# Substitutions in a minibinder against a Caballeronia cupin

The target is a cupin from Caballeronia, and the sequence used may be only one domain of the protein. The binder is a helical miniprotein of 80 residues.

Target sequence: MVKLFRLSLRLMLSGVLLGSITPNQASAQDAAVAAPKAEQKVLLDNDKVRVVDNRFEPGTELENASRGYRVARALKGGTLIRIYANGKKETIEWKTGEVKYLEPSDPFKLRNVGKTEVVVYVVNLK

Starting binder: MSIEEIMIKKSVEFFQKHPSIFENADDDTLSYIAFRIMFKIYKKNPDISNKQFFYYIEEVFDILKEIREEYKEYLKELNQ

Predicted complex (target, then binder):
């Protein structure tokens, strides 16, 4: 019975259970549910490279501004997702100490979906 | 109660407290809400591995999407 939830939800919404829920119960607190921002520090920026330290507490995200070639190392590993403008998501796993060469892509948000802080050191190539 | 039953319970509880969010929430908003729900569950179940935690967030996200779809259909019926 993998789908017992869906049966219960349909019963709740189809009127047997839903009589206790009204569509008018909005509150001001419902209006602002957004992921908090991760911390980015620019460590070095010259005509050859831009080096950043990206620190993601759990649930935080980094707005995507950059999509060039880059080398990255996980100083603290974990699980990030890329969230593209069209809603597509990609899972990016980092082992602590792992190095990746990353190629340009469409713009994306980057969110920490793990339990612990993720720290990625990135050398963007100009 | 299984972890799946807890995920459903907490998702429905969130909907019951905040139904207006489900009227207009996009997938990005629901994905973040799924994280918040699962992080609260994790705090009471700290043995969940990092890999399980991520997979459970995706399950909660699927639950929230189903709630959104059914709620929007309910609202359409109310406005008929």
């Amino acid at each position: 019975m993998v789908k017992l939830f869906r049966l219960s939800l349909r019963l709740m919404l189809s009127g047997v259970l839903l009589g206790s829920i009204t569509p008018n119960q909005a509150s001001a607190q419902d209006a602002a549910v957004a992921a908090p921002k991760a911390e980015q520090k620019v460590l070095l920026d010259n005509d050859k490279v831009r080096v950043v330290d990206n620190r993601f507490e759990p649930g935080t995200e980094l707005e995507n501004a950059s999509r060039g070639y880059r080398v990255a190392r996980a100083l603290k590993g974990g699980t990030l997702i890329r969230i593209y403008a069209n809603g597509k998501k990609e899972t990016i796993e980092w082992k602590t100490g792992e190095v990746k060469y990353l190629e340009p892509s469409d713009p994306f948000k980057l969110r920490n979906v793990g339990k612990t802080e993720v720290v990625v050191y990135v050398v963007n190539l100009k | 109660m299984s972890i799946e039953e807890i995920m459903i319970k907490k998702s429905v509880e969130f909907f019951q407290k905040h139904p207006s969010i489900f009227e207009n929430a996009d997938d990005d908003t629901l994905s973040y809400i799924a994280f918040r729900i699962m992080f609260k569950i994790y705090k009471k179940n700290p043995d969940i591995s990092n890999k399980q935690f991520f997979y459970y967030i995706e399950e909660v996200f699927d639950i929230l999407k189903e709630i959104r779809e059914e709620y929007k259909e309910y609202l359409k019926e109310l406005n008929q």

The site on the target includes a largely hydrophobic helical stretch (Phe5 to Leu17), a loop running through Asp30 and Val33, and strands bearing Ile81, Lys109 and Arg111. Two further loops contribute Pro58 and the segment Val113–Gly114–Lys115.

All structures here are computed, and the effect of each sequence change is inferred from them rather than measured. Each variant is compared with the baseline, the best design so far. Residues belong to the binder unless marked as the target's.

## 1. Asp28 to Gln and Ile67 to Lys

Predicted binding is weaker, and the pair is dropped. In the baseline, Asp28 on helix 3 forms salt bridges with target Lys109 and Arg111, while Ile67 on helix 4 rests against target Phe5 and Leu9. The variant cannot be placed reliably on the target. Losing a complementary charge or putting lysine against a hydrophobic patch could each be responsible.

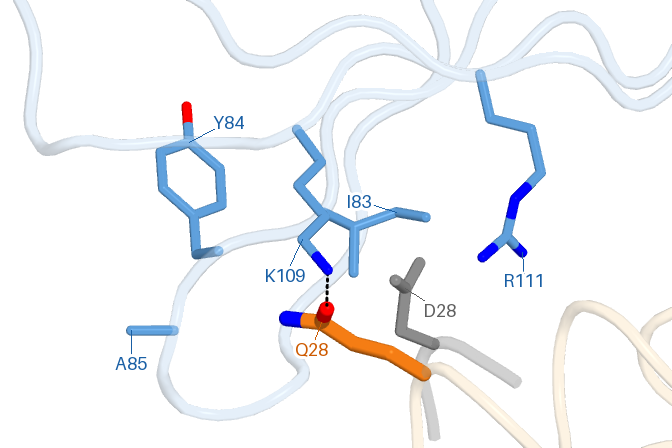
Asp28 to Gln near target Ile83, Lys109 and Arg111, with the old side chain gray, the new one orange and target residues blue. Only one of the repeated predictions is pictured each time, with dashes for its possible hydrogen bonds; the discussion ignores those that don't recur across predictions.

## 2. Phe35 to Trp

This substitution is predicted to strengthen binding greatly, and it enters the baseline. Phe35, on helix 3, lies against target Pro58, Gly59 and Val113. Tryptophan keeps those contacts and adds hydrogen bonding to the backbone of target Val113 and Gly114. Its indole offers both a broad nonpolar face and an NH donor, which probably suits this exposed backbone. Nearby, Tyr32 gains contact with target Arg111, although His18 loses its hold on target Asp30.

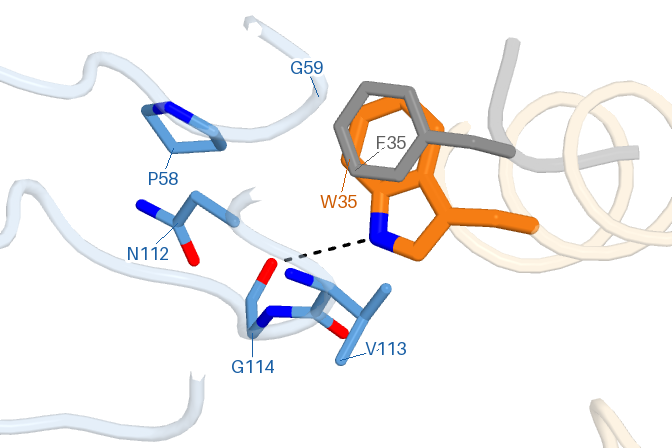
Phe35 to Trp with target Pro58, Gly59, Val113 and Gly114.

## 3. Asn50 to Leu and Tyr74 to Met

Predicted binding is much reduced, so neither substitution is kept. Both positions are on helix 4: Asn50 hydrogen-bonds to target Lys115, and Tyr74 touches target Leu13 and hydrogen-bonds to its backbone. The variant has no dependable binding mode. Neither replacement is suited to making those bonds, which may explain the loss.

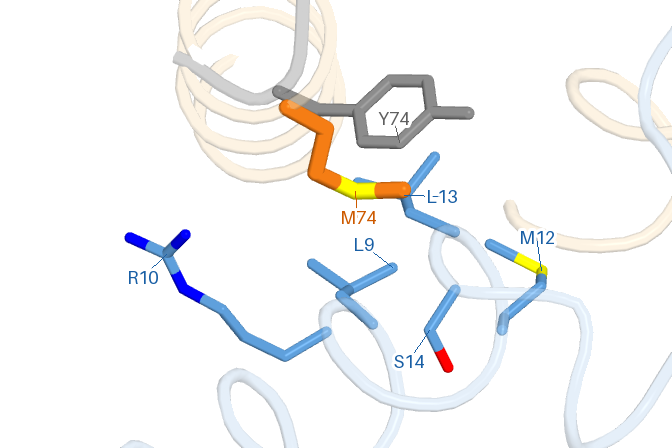
Tyr74 to Met near target Leu9, Arg10 and Leu13, with the variant overlaid on the earlier design's pose.

## 4. Phe54 to Tyr and Glu73 to Asp

The pair is predicted to be strongly deleterious and is discarded. On helix 4, Phe54 sits against target Thr79, Val113 and Gly114, whereas Glu73 only grazes target Arg10. The variant's placement is uncertain. The added hydroxyl may fit poorly at position 54, but aspartate is also a poorer helix former than glutamate.

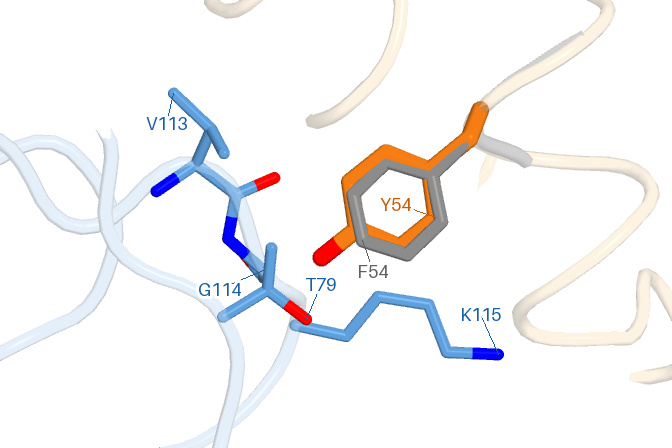
Phe54 to Tyr beside target Thr79, Val113 and Gly114, superimposed on the earlier design's pose.

## 5. Phe15 to Val and Asp28 to Val

Predicted binding is far weaker, and the baseline stands. Phe15, on helix 1, covers target Met12, Leu13 and Ile21, but the smaller valine only brushes target Leu17. Val28 retains contact with target Ile83 while giving up both salt bridges, and the binder shifts. Both variants lacking Asp28 fare worse, which suggests that its charge matters, though each carries a second substitution.

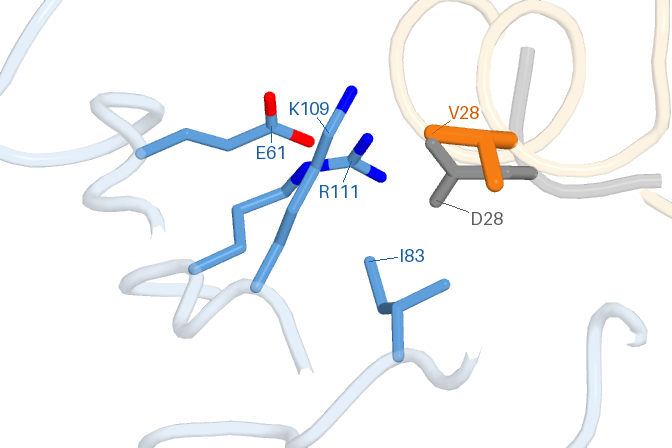
Asp28 to Val among target Glu61, Ile83, Lys109 and Arg111.

## 6. Ile21 to Met and Ile63 to Ala

These substitutions are predicted to weaken binding sharply and are not retained. Ile21 on helix 2 contacts target Asp30 and Val33, and Ile63 on helix 4 meets target Phe5. No reliable complex emerges for the variant. Alanine removes nonpolar surface and methionine adds flexibility, but their effects cannot be separated.

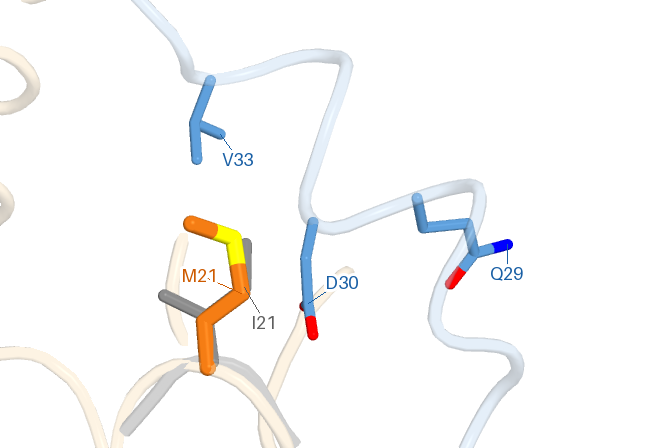
Ile21 to Met near target Gln29, Asp30 and Val33, laid over the earlier design's pose.

## 7. Ser31 to Tyr and Asn50 to Asp

Predicted binding is improved, and both substitutions join the baseline. On helix 3, Ser31 hydrogen-bonds to target Lys89; tyrosine instead lies against that lysine and target Ile81. At position 50, the hydrogen bond to target Lys115 becomes a salt bridge. His18 also recovers its hydrogen bond to target Asp30. Broader packing and better charge pairing are both plausible sources of the gain.

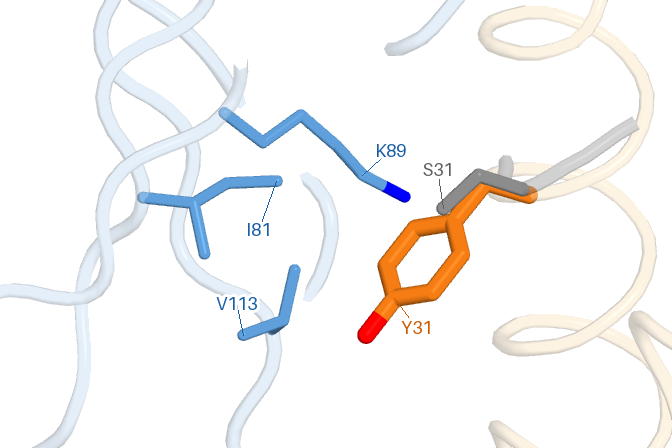
Ser31 to Tyr with target Ile81, Lys89 and Val113.

## 8. Gln16 to Met and Tyr32 to Trp

Predicted binding is much weaker, and the variant is set aside. Gln16, on helix 1, makes only marginal contact with target Met12. Tyr32, on helix 3, nestles against target Val33, Ala34, Ala35, Pro36 and Arg111. The variant finds no well-defined position. Crowding by the larger indole seems the likelier cause, although it is not tested alone.

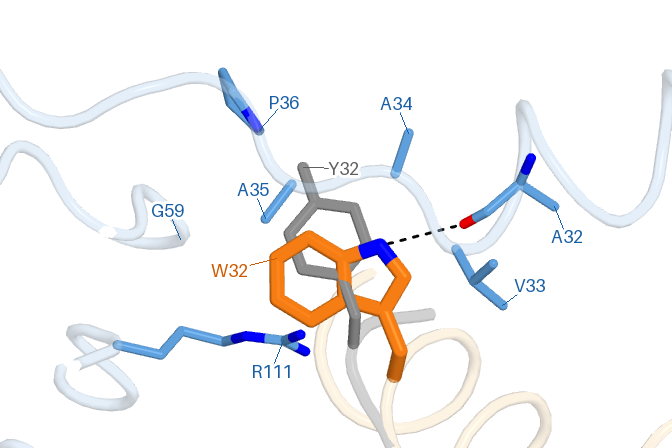
Tyr32 to Trp beside target Val33, Ala34, Ala35, Pro36 and Arg111.

## 9. Ile21 to Thr and Leu78 to Tyr

The pair is predicted to be neutral and is not adopted. Threonine only skims target Asp30 and Val33, where isoleucine packs. Position 78, on helix 4, has no persistent target contact with either side chain. Close packing at position 21 therefore appears dispensable here.

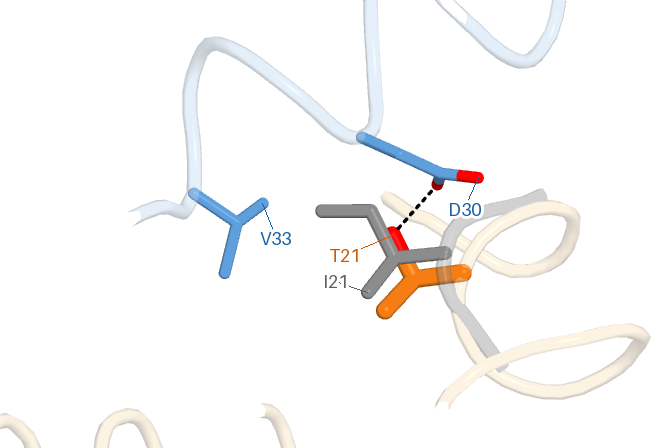
Ile21 to Thr next to target Asp30 and Val33.

## 10. Phe53 to Ser and Glu70 to Ala

Predicted binding is reduced, leaving the baseline as it is. Phe53, on helix 4, rests on target Gly114 and Lys115, while serine scarcely reaches target Val113. Further along that helix, Ala70 touches target Arg10 and Leu13 but cannot make the glutamate's salt bridges to target Arg6 and Arg10. The binder shifts, and either loss could contribute.

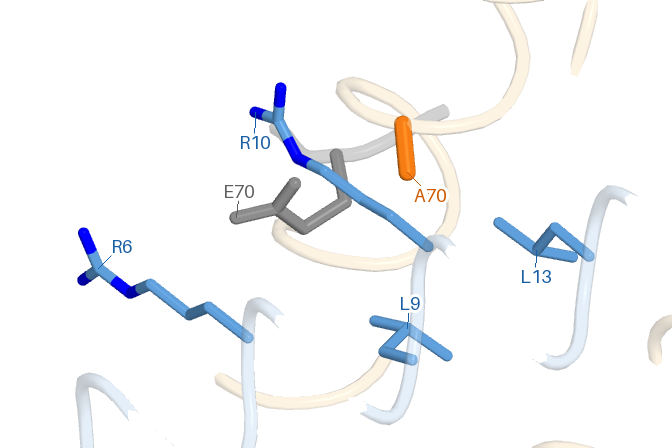
Glu70 to Ala facing target Arg6, Leu9, Arg10 and Leu13.

## 11. Lys40 to Glu

Predicted binding is essentially unchanged, so Lys40 stays. Neither side chain at this helix 3 position makes lasting contact with the target, which probably explains why reversing the charge is tolerated.

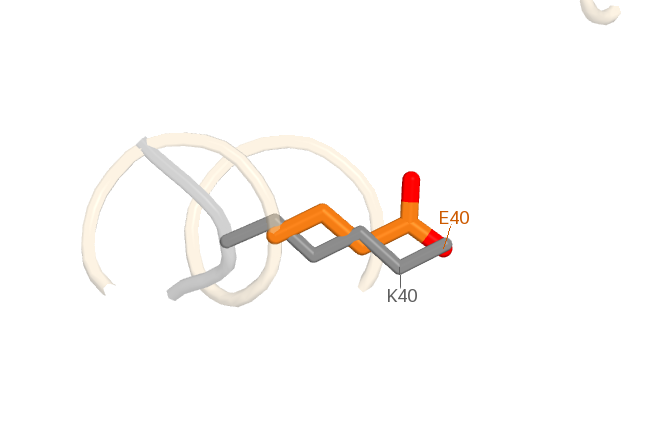
Lys40 to Glu, with no target residue close enough to be drawn.

## 12. Phe53 to Ser

On its own, this substitution is predicted to weaken binding, and it is rejected. Serine gives up the ring's contacts with target Gly114 and Lys115. The hydrogen bond from Trp35 to target Gly114 and the salt bridge from Asp50 to target Lys115 also disappear, suggesting that Phe53 supports its neighbors' interactions. This substitution could account for the decline in variant 10.

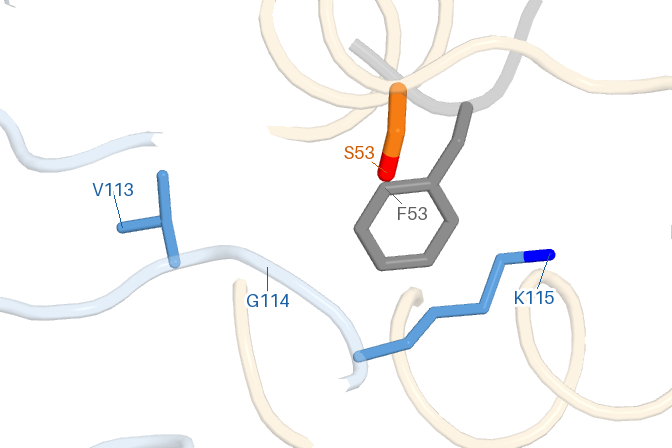
Phe53 to Ser beside target Val113, Gly114 and Lys115.

## 13. His18 to Tyr and Phe53 to Leu

Together these are predicted to be highly deleterious, and neither is kept. His18, in the loop after helix 1, touches and hydrogen-bonds to target Asp30. The variant has no trustworthy placement. Tyrosine may be too long for that bond, or leucine may be a poor substitute for the flat ring against target Gly114 and Lys115.

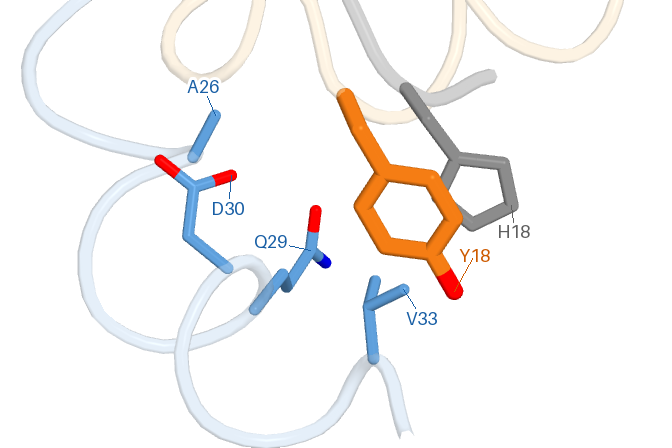
His18 to Tyr near target Ala26, Gln29, Asp30 and Val33.

## 14. Phe39 to Leu

Predicted binding is far weaker, so the baseline keeps Phe39. This helix 3 ring contacts target Pro58 and Lys115, and with leucine the complex is no longer well defined. Hydrophobicity alone seems insufficient, perhaps because an aromatic face packs better against proline and the lysine's aliphatic chain.

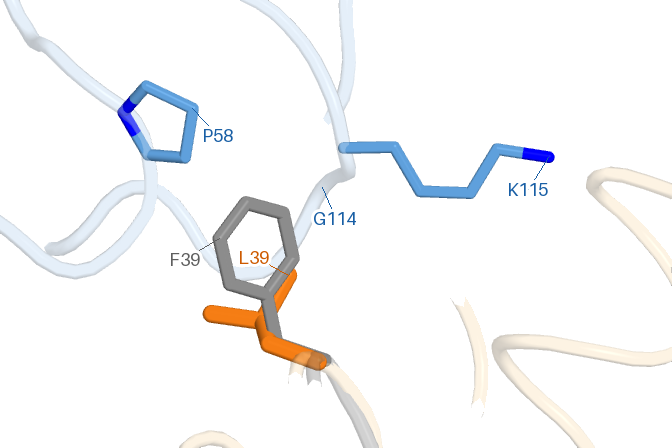
Phe39 to Leu near target Pro58, Gly114 and Lys115, overlaid on the earlier design's pose.

## 15. Phe39 to Lys and Tyr42 to Phe

The pair is predicted to weaken binding severely and is dropped. Lys39 loses the contacts with target Pro58 and Lys115 and may be repelled by the latter. One helical turn away, Phe42 still meets target Lys115 as tyrosine does. Together with variant 14, this points to loss of the ring at position 39 as the likelier cause.

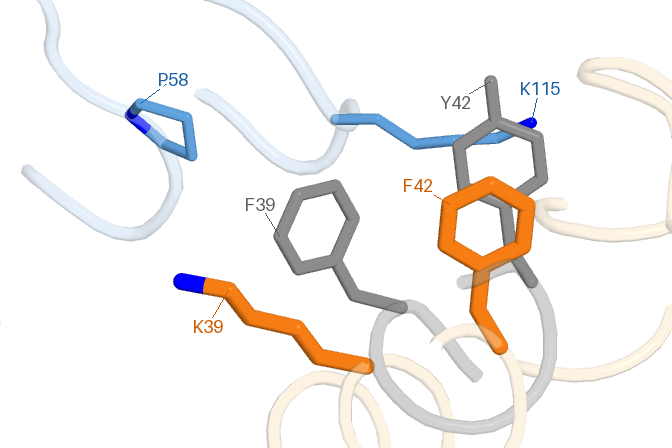
Phe39 to Lys and Tyr42 to Phe with target Pro58 and Lys115.

## 16. Phe39 to Tyr and Phe54 to Leu

Predicted binding is stronger, and this variant becomes the baseline. Tyr39 preserves the aromatic contacts with target Pro58 and Lys115. Leu54 keeps target Thr79 and Val113 but no longer reaches target Gly114. No new contact explains the gain, and neither substitution can be credited alone. A smaller side chain may fit better at position 54, which would be consistent with variant 4.

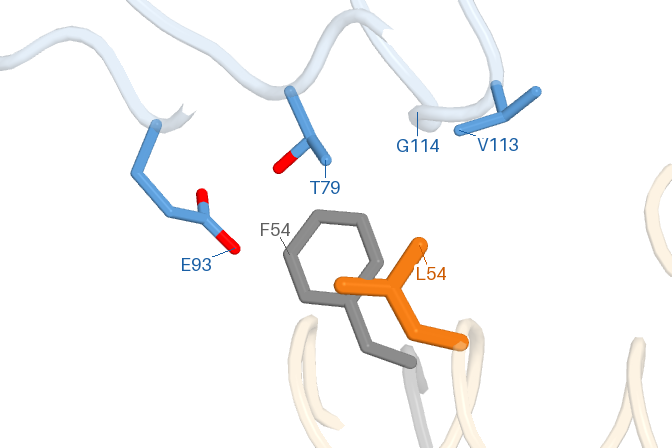
Phe54 to Leu among target Thr79, Glu93, Val113 and Gly114.

## 17. Ser20 to Asn

This substitution is predicted to be deleterious and is not carried forward. Ser20, on helix 2, hydrogen-bonds to target Asp30, whereas asparagine only grazes target Ala26. The binder shifts, and Leu54 loses contact with target Val113. The short hydroxyl side chain probably has the better geometry for this carboxylate.

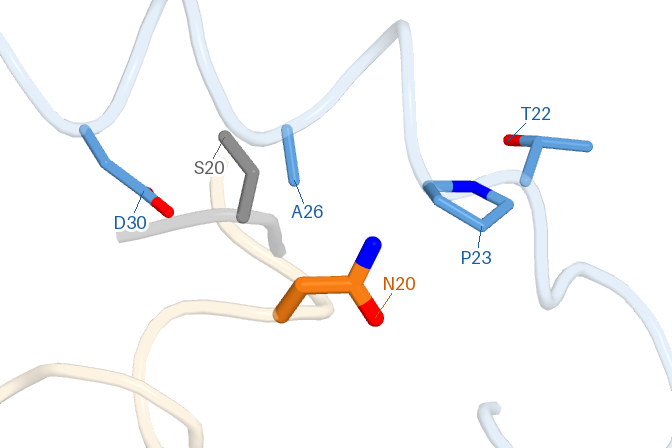
Ser20 to Asn near target Pro23, Ala26 and Asp30.

## 18. Glu70 to Gln

Predicted binding is about the same, and Glu70 remains. Glutamine loses the salt bridge to target Arg10 and lies against target Leu13 instead. Glu66 picks up a salt bridge with that arginine, which may compensate.

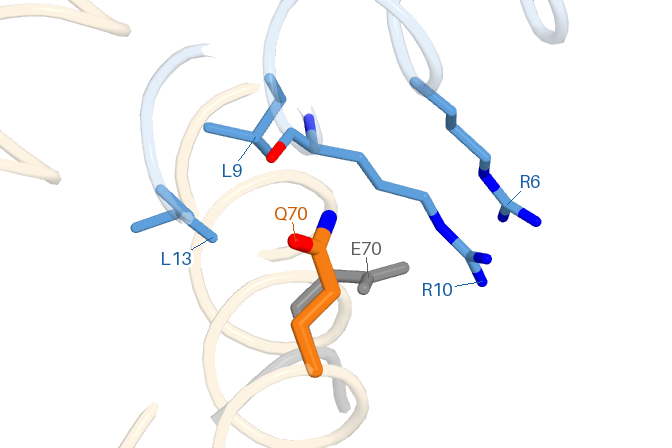
Glu70 to Gln with target Arg6, Arg10 and Leu13.

## 19. Glu66 to Phe and Leu78 to Ala

The pair is predicted to be neutral, so the baseline is retained. On helix 4, Phe66 trades a salt bridge with target Arg6 for packing against target Phe5, Arg6 and Leu9, apparently an even exchange. Position 78 again has no sustained target contact.

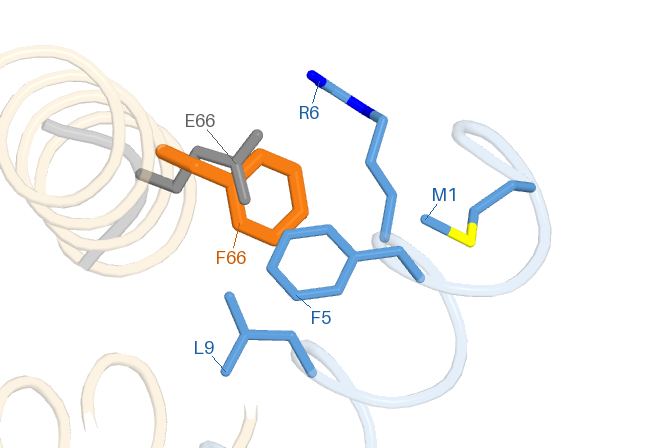
Glu66 to Phe beside target Phe5, Arg6 and Leu9.

## The final design

Variant 16 is the best overall, with a confidently modelled interface and much stronger predicted binding than the starting binder. It carries Ser31 to Tyr, Phe35 to Trp, Phe39 to Tyr, Asn50 to Asp and Phe54 to Leu.

Final binder: MSIEEIMIKKSVEFFQKHPSIFENADDDTLYYIAWRIMYKIYKKNPDISDKQFLYYIEEVFDILKEIREEYKEYLKELNQ

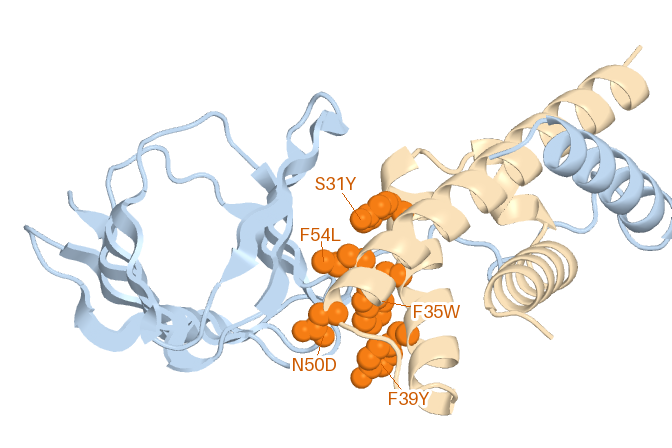
The final complex, with the target pale blue, the binder pale orange and side chains that differ from the start as orange spheres.

## What this target wants from a binder

The predictions favor an aromatic cluster around target Pro58 and the Val113–Gly114–Lys115 loop. The clearest evidence supports tryptophan at position 35 for packing and backbone hydrogen bonds, an aromatic ring at 39, and phenylalanine at 53. Elsewhere, they favor Ser20 as a short hydrogen-bond donor to target Asp30.

Paired substitutions give less certain support to Tyr31 against target Ile81, Asp50 opposite target Lys115, and a compact hydrophobic Leu54. They also suggest keeping Asp28 by target Lys109 and Arg111, Tyr32 along the target's Val33 loop, and nonpolar residues at 15, 63 and 67 against the target's helical stretch.

Positions 40 and 78 appear permissive, and the salt bridges from 66 and 70 seem replaceable one at a time. The predictions argue most directly against leucine at 39, serine at 53 and asparagine at 20. Extra bulk at 32 or 54 and loss of the charge at 28 also warrant caution.